The target is proline dehydrogenase from Streptomycetaceae.

Target sequence: MDWGTLVGTGLGALLGIGSTLAVDGARSRRDKEVRDEQLRRQVYGEYLIALSRTRSELRDIAHNIHDSPEDRARQVRDRVRENGAYELRHQLQLCAPTEVLALVDRVHAALRDFRDQVLNGATSQDETYRAKRASYEAAARDLREAMRRDLGVAPGD

Starting minibinder sequence: SMSLDEFKEYFSEYAEYFSDEEIEKDYKDLNGDDDIEFDEETQEKIYELEALFIRKFLNGEIR

Co-folded model of the target and the binder:
């Protein structure tokens, strides 16, 4: 399938980096510093991916404007369990600097507020939904920029 | 079917990192010349594109 080929090629390159991190043990101190940075990069990526999927599940539920509010609330409870993000938060606590952890806390607070709007029946047409989604997206942007700074990847300006 | 504007909403979180031309190209690659029904298969492909973006972002491969 054309879609699978395109995505598969990109995923293959990224999985190669992750596999390198999984193989390494305790090497020299220089090797450990490089591996610790690669591990953080992998954990950051997995965490941001998990957040993105939780946000997308909430967005998809809120777009069902013709469902009853009760059906949307049930979908939030059933589909949006904060699965990998919650578990990965603990891994971040073991390896991420204080600035990143503070922004993780703010992202979770904003995501909870966003989730609560959809749980209370808001749809994509409601201003309160859009406001909470925007607040989450701003917090998520701040977090991923802090992660990039921590990894030494320079943004443009 | 999913419109270009609806597709851009899926990537609104990352909009400052992509030009409109790049987003429109991805839209055409996913939908072709005909509108595609938005279904679970298409949703999974969109999730995979978001994951690819995140990994490239952290690797410094995009602005």
């Amino acid at each position: 399938m054309d879609w699978g080929t395109l995505v598969g090629t990109g995923l293959g390159a990224l999985l190669g980096i992750g596999s390198t991190l999984a193989v390494d043990g305790a090497r020299s101190r220089r090797d450990k510093e490089v591996r610790d940075e690669q591990l953080r990069r992998q954990v950051y990526g997995e965490y941001l991916i998990a957040l993105s999927r939780t946000r997308s599940e909430l967005r998809d539920i809120a777009h069902n404007i013709h469902d009853s509010p009760e059906d949307r609330a049930r979908q939030v409870r059933d589909r949006v369990r904060e699965n990998g993000a919650y578990e990965l938060r603990h891994q971040l606590q073991l390896c991420a600097p204080t600035e990143v952890l503070a922004l993780v806390d703010r992202v979770h607070a904003a995501l909870r507020d966003f989730r609560d709007q959809v749980l209370n029946g808001a749809t994509s047409q409601d201003e309160t939904y859009r406001a909470k989604r925007a607040s989450y997206e701003a917090a998520a942007r701040d977090l991923r920029e802090a992660m990039r700074r921590d990894l030494g990847v320079a943004p443009g300006d | 079917s999913m419109s270009l504007d609806e597709f851009k909403e899926y990537f609104s979180e990352y909009a400052e990192y992509f030009s409109d031309e790049e987003i429109e190209k991805d839209y055409k690659d996913l939908n072709g010349d005909d509108d595609i029904e938005f279904d679970e298969e298409t949703q999974e492909k969109i999730y995979e594109l978001e994951a690819l973006f995140i990994r490239k972002f952290l690797n410094g491969e995009i602005r």

All structures and binding effects described here are computed, and none has been measured.

What happens to the binder with F38→Y + E50→Q, in a loop and helix 3 respectively?

Result: Predicted affinity decreases sharply, and the variant cannot be placed reliably. E50 forms salt bridges with target R55 and R59, which neutral glutamine cannot do, while F38 has no lasting target contact. Either substitution could be responsible.

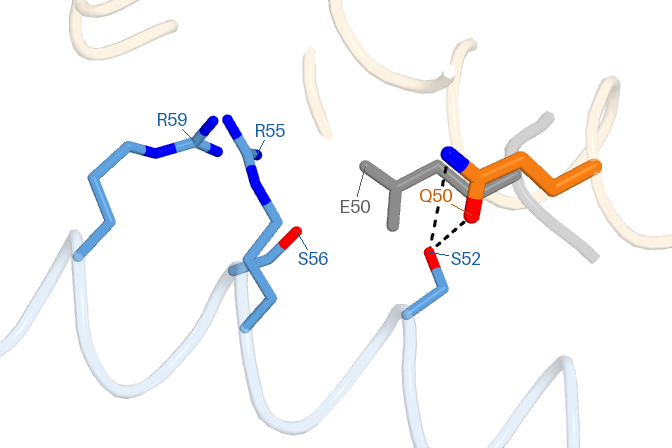
E50→Q near target S52, R55, S56 and R59, with the old side chain gray, the new one orange and target residues blue. Each close-up shows one of several predicted models, with close polar atoms joined by dashes; the text counts only contacts that most of the models share.

How does E50→A + L58→K, both in helix 3, fare?

Result: This is a far poorer predicted binder, with no dependable pose. Alanine gives up the salt bridges of E50, and lysine probably brings an unwelcome charge to where L58 rests against hydrophobic target Y44, L48 and L151.

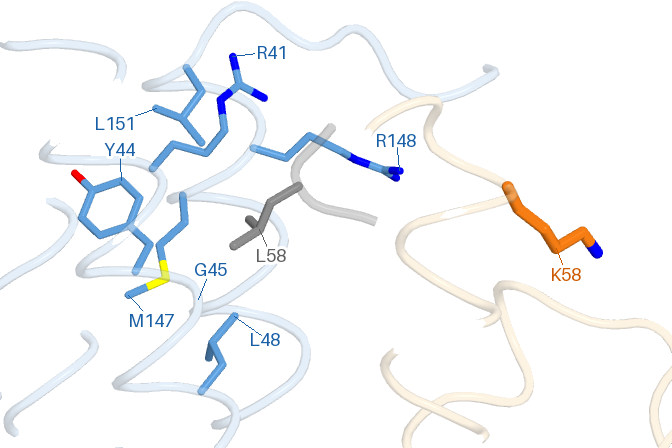
L58→K, overlaid on the parent's pose, among target Y44, L48 and L151.

What about E50→Q + F57→Y, also in helix 3?

Result: Predicted affinity increases, and this becomes the parent sequence. Q50 trades its salt bridges for a hydrogen bond to target S52 and keeps the one to S56, while binder E9 picks up target R59. Y57 still lies against target R144 and R148, adding hydrogen bonds to R148 and the R144 backbone. Glutamine at 50 is thus workable, suggesting that F38→Y hurt earlier or that Y57 compensates here.

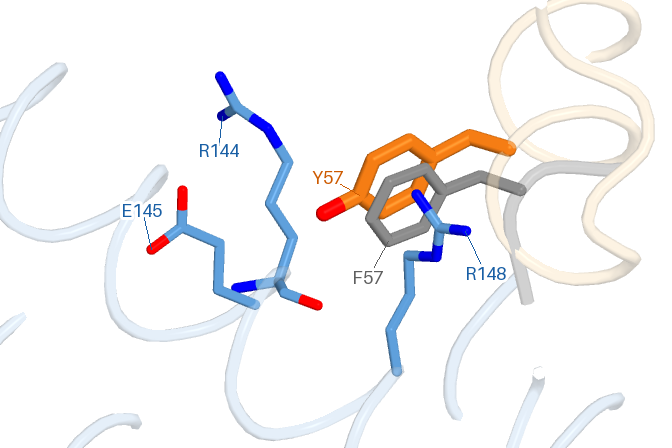
F57→Y beside target R144, E145 and R148.

What does Y10→F + D26→S do, in helices 1 and 2?

Result: The pair is predicted to be strongly deleterious, and the pose shifts. F10 still touches target S56 and R59 but lacks the hydroxyl that bonds to target D60, a plausible cost. Position 26 goes from no stable contact to grazing target G10 and L11.

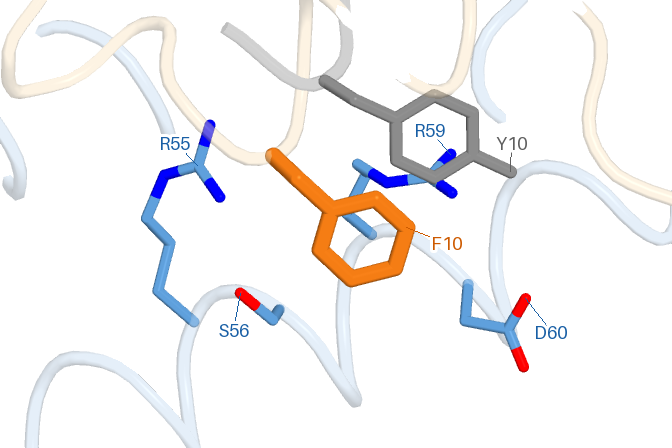
Y10→F near target R55, S56, R59 and D60.

How does E13→Y in helix 1 + L58→Q compare with the parent sequence?

Result: The variant is predicted to bind much more weakly, and its placement is uncertain. Tyrosine cannot replace the salt bridges from E13 to target R55 and R144, and polar glutamine likely suits the hydrophobic patch around L58 poorly.

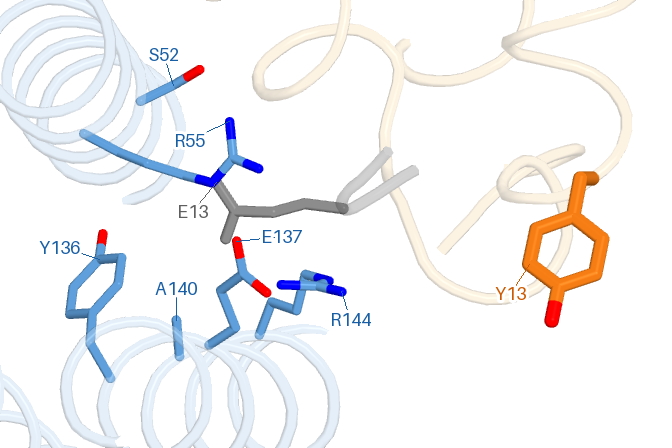
E13→Y, overlaid on the parent's pose, near target R55, E137 and R144.

What follows from Y10→R + E13→D, both in helix 1?

Result: Predicted affinity drops steeply, and the binder shifts. R10 pairs with target D60 but sits close to positive R59. The shorter D13 keeps the salt bridge to target R55, loses the one to R144 and lies near negative E137. Repulsion at either site may contribute.

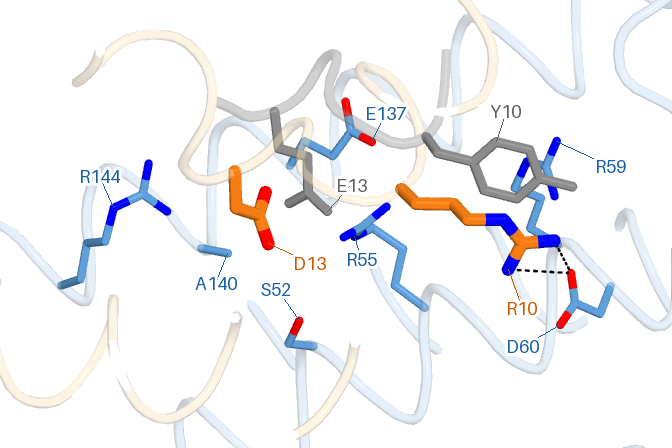
E13→D and Y10→R near target R55, R59, D60, E137 and R144.

And E13→S + Y57→K?

Result: This variant scores far below the parent sequence in predicted binding, without a trustworthy pose. Serine forfeits the salt bridges of E13, while lysine replaces a ring lying against target R144 and R148 with a charge they would presumably repel.

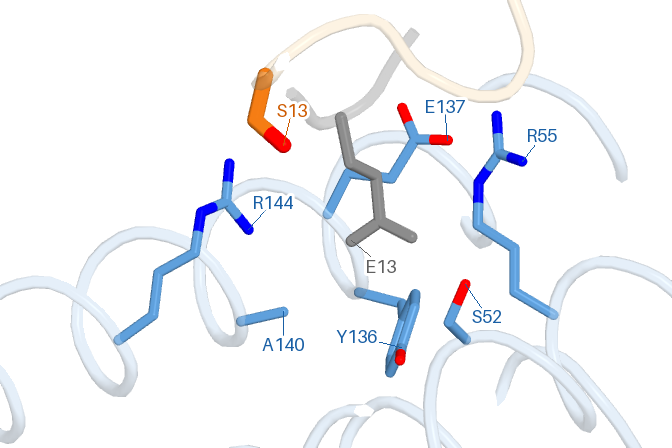
E13→S, overlaid on the parent's pose, near target R55, E137 and R144.

Does E9→D + Y14→H, in helix 1, change anything?

Result: It gives a better predicted binder, which becomes the parent sequence. D9 keeps the salt bridges to target R59 and R133 and adds a backbone hydrogen bond with R133. H14 gives up tyrosine's contact with target R144 and only brushes S52, while binder S12 gains hydrogen bonds to target R133 and E137. Helix 1 may be better seated, though neither substitution can be credited alone.

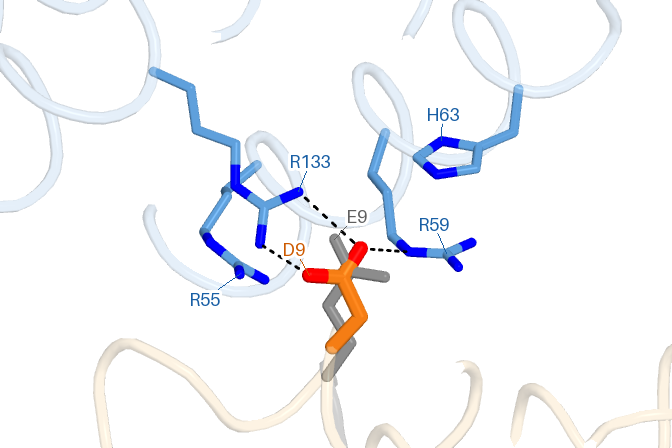
E9→D near target R55, R59, H63 and R133.

What is the effect of two loop substitutions, E16→D + I36→L?

Result: The pair is predicted to be roughly neutral and is not kept. D16 loses the salt bridge to target R141 but still touches it and still pairs with R144. Neither residue at 36 makes lasting contact with the target.

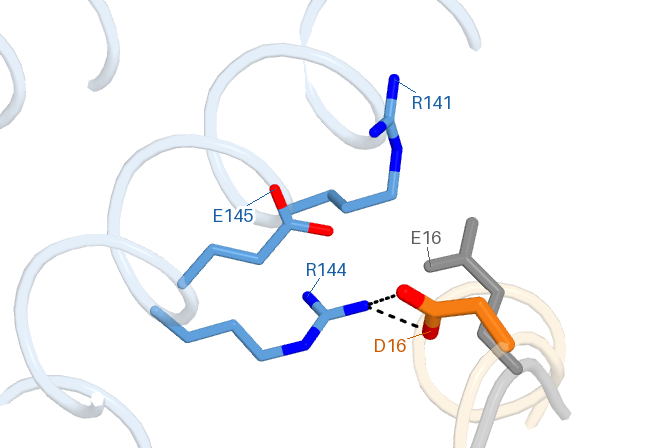
E16→D beside target R141, R144 and E145.

How does Y57→W + R63→E, the latter at the binder's C-terminus, turn out?

Result: Predicted affinity decreases. W57 keeps the contacts with target R144 and R148 and extends to E145, and position 63 goes from a glancing touch to a backbone hydrogen bond with R148. These gains do not explain the decline, although binder E16 loses its salt bridge to target R144.

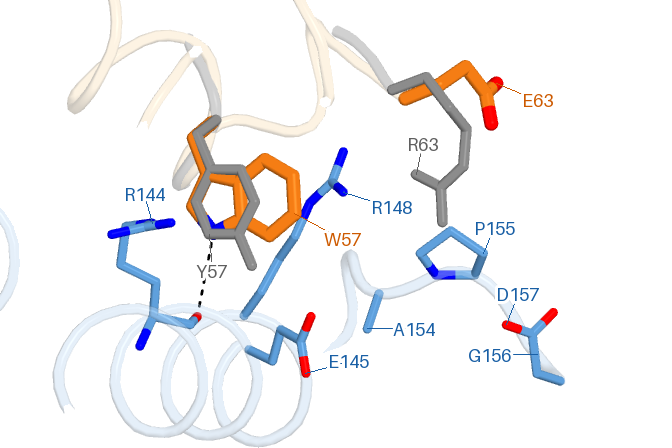
Y57→W and R63→E near target R144, E145, R148 and D157.

What if two starting residues return, with D9→E + Y57→F?

Result: The variant is predicted to bind far more weakly. E9 loses the salt bridge to target R59 and the backbone hydrogen bond with R133, and F57 keeps its packing but loses the backbone hydrogen bond with target R148. This supports D9, Y57 or both as contributors to the earlier gains.

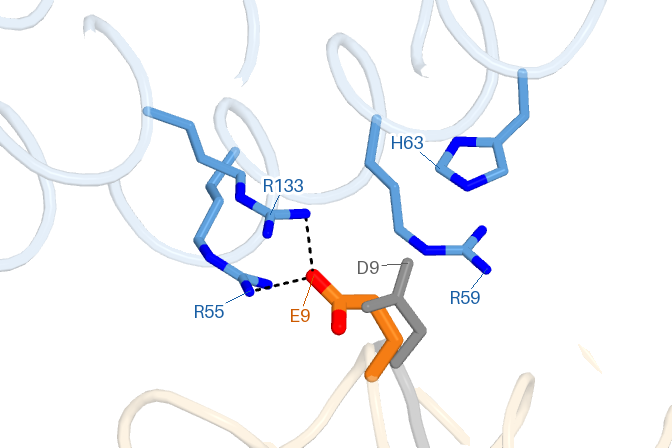
D9→E near target R55, R59, H63 and R133.

Where does Y10→E + Q50→H lead?

Result: Predicted affinity falls a long way. E10 forms salt bridges with target R55 and R59, but gives up the ring's packing and faces negative D60. H50 bonds to target S52 but not S56. Added salt bridges apparently cannot offset these losses.

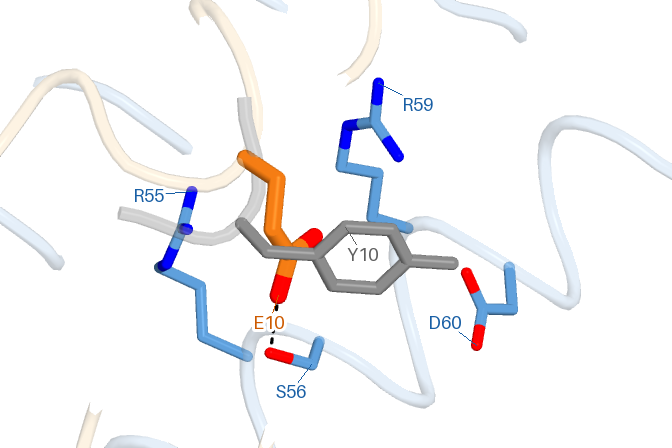
Y10→E near target R55, S56, R59 and D60.

What does Q50→M + R63→E bring?

Result: It is predicted to be highly deleterious, and no reliable pose emerges. Methionine cannot reproduce the hydrogen bonds from Q50 to target S52 and S56. That seems the likelier cause, as R63 hardly meets the target, but E63 also appeared in an earlier poorer variant.

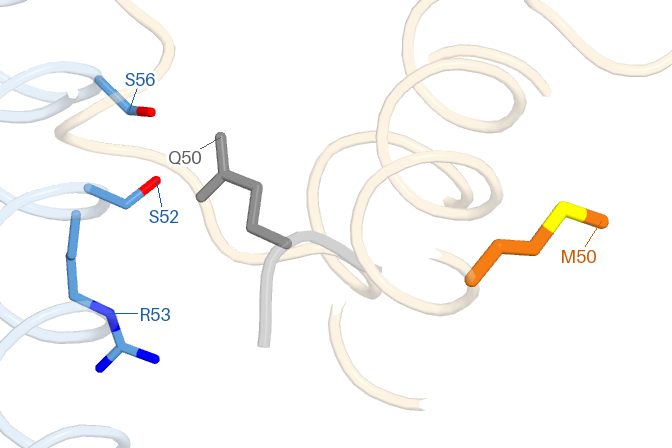
Q50→M, overlaid on the parent's pose, near target S52, R53 and S56.

How does the binder respond to D9→Q + L58→I?

Result: It becomes a much poorer predicted binder. Uncharged Q9 holds none of the contacts of D9, and its neighbors Y10 and S12 lose hydrogen bonds to target R59 and R133, respectively. I58 stays against target Y44 and L151 but exchanges L48 for M147. The lost charge may matter more, though this pair cannot settle that.

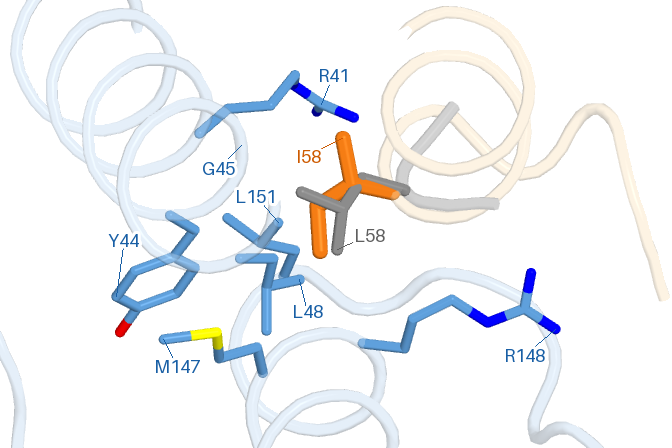
L58→I among target Y44, L48, M147 and L151.

What comes of E16→D + F18→V, in the loop after helix 1?

Result: The variant is predicted to bind more tightly and becomes the parent sequence. D16 again keeps its salt bridge to target R144 and loses that to R141, while binder R63 gains a backbone hydrogen bond with target R148. Since E16→D was neutral alongside I36→L, V18 may be what helps. Neither F18 nor V18 has a stable target contact, so any such effect is probably indirect.

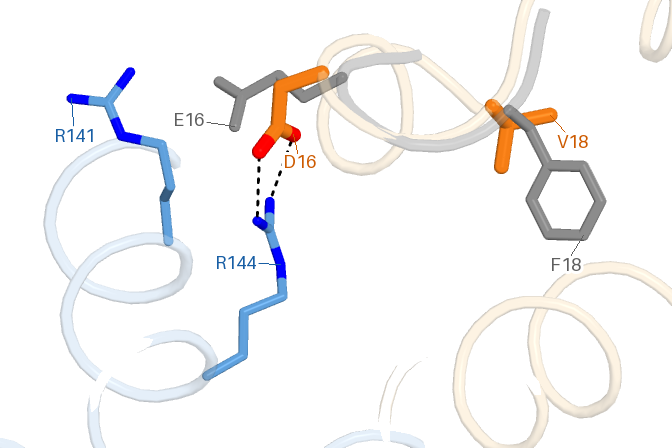
E16→D and F18→V near target R141 and R144.

What happens with Y47→V in helix 3 + R63→Y?

Result: Predicted affinity decreases greatly, and the binder adopts a different pose. Small V47 scarcely reaches target R53, against which the tyrosine rested, and Y63 loses the backbone hydrogen bond with target R148. Either loss could unsettle the interface.

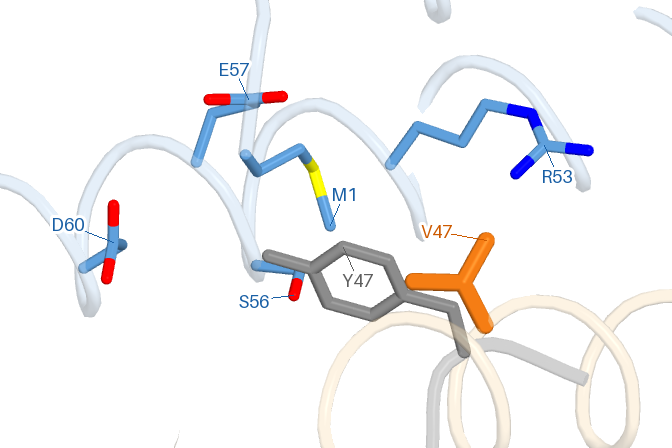
Y47→V near target R53, S56, E57 and D60.

The best design carries E9→D + Y14→H + E16→D + F18→V + E50→Q + F57→Y. It is a far better predicted binder than the start, with a confidently modelled interface.

Final sequence: SMSLDEFKDYFSEHADYVSDEEIEKDYKDLNGDDDIEFDEETQEKIYELQALFIRKYLNGEIR

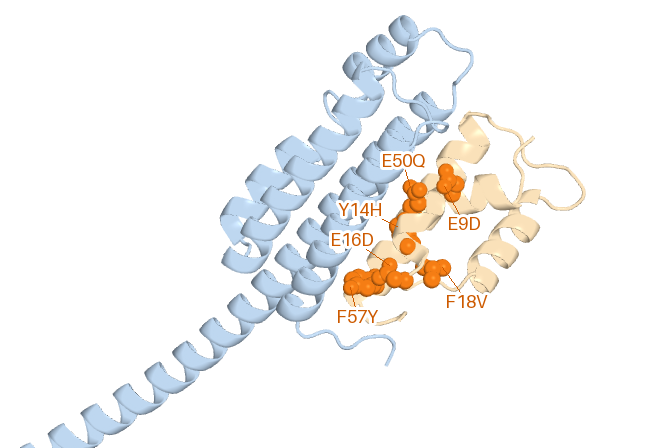
The final complex, with the target pale blue, the binder pale orange and side chains that differ from the start as orange spheres.

What, then, does this target want? Substitutions came in pairs, so preferences at single positions are inferences. Along helix 1 and the following loop, the predictions favor acids facing the target's arginines: D9 for target R59 and R133, E13 near R144, and aspartate or glutamate at 16. Binder S12 adds hydrogen bonds, and Y10 supplies both a ring against target R59 and a hydroxyl for D60.

Along helix 3, they favor polar Q50 for target S52 and S56, and tyrosines at 47 and 57 against target R53 and the R144/R148 pair. Binder A51, I54 and L58 cover the hydrophobic surface of target Y44, L48, I49 and L151.

The predictions argue against neutralizing position 9 or 13, charging position 10 or 57, putting a nonpolar side chain at 50, or putting a polar one at 58.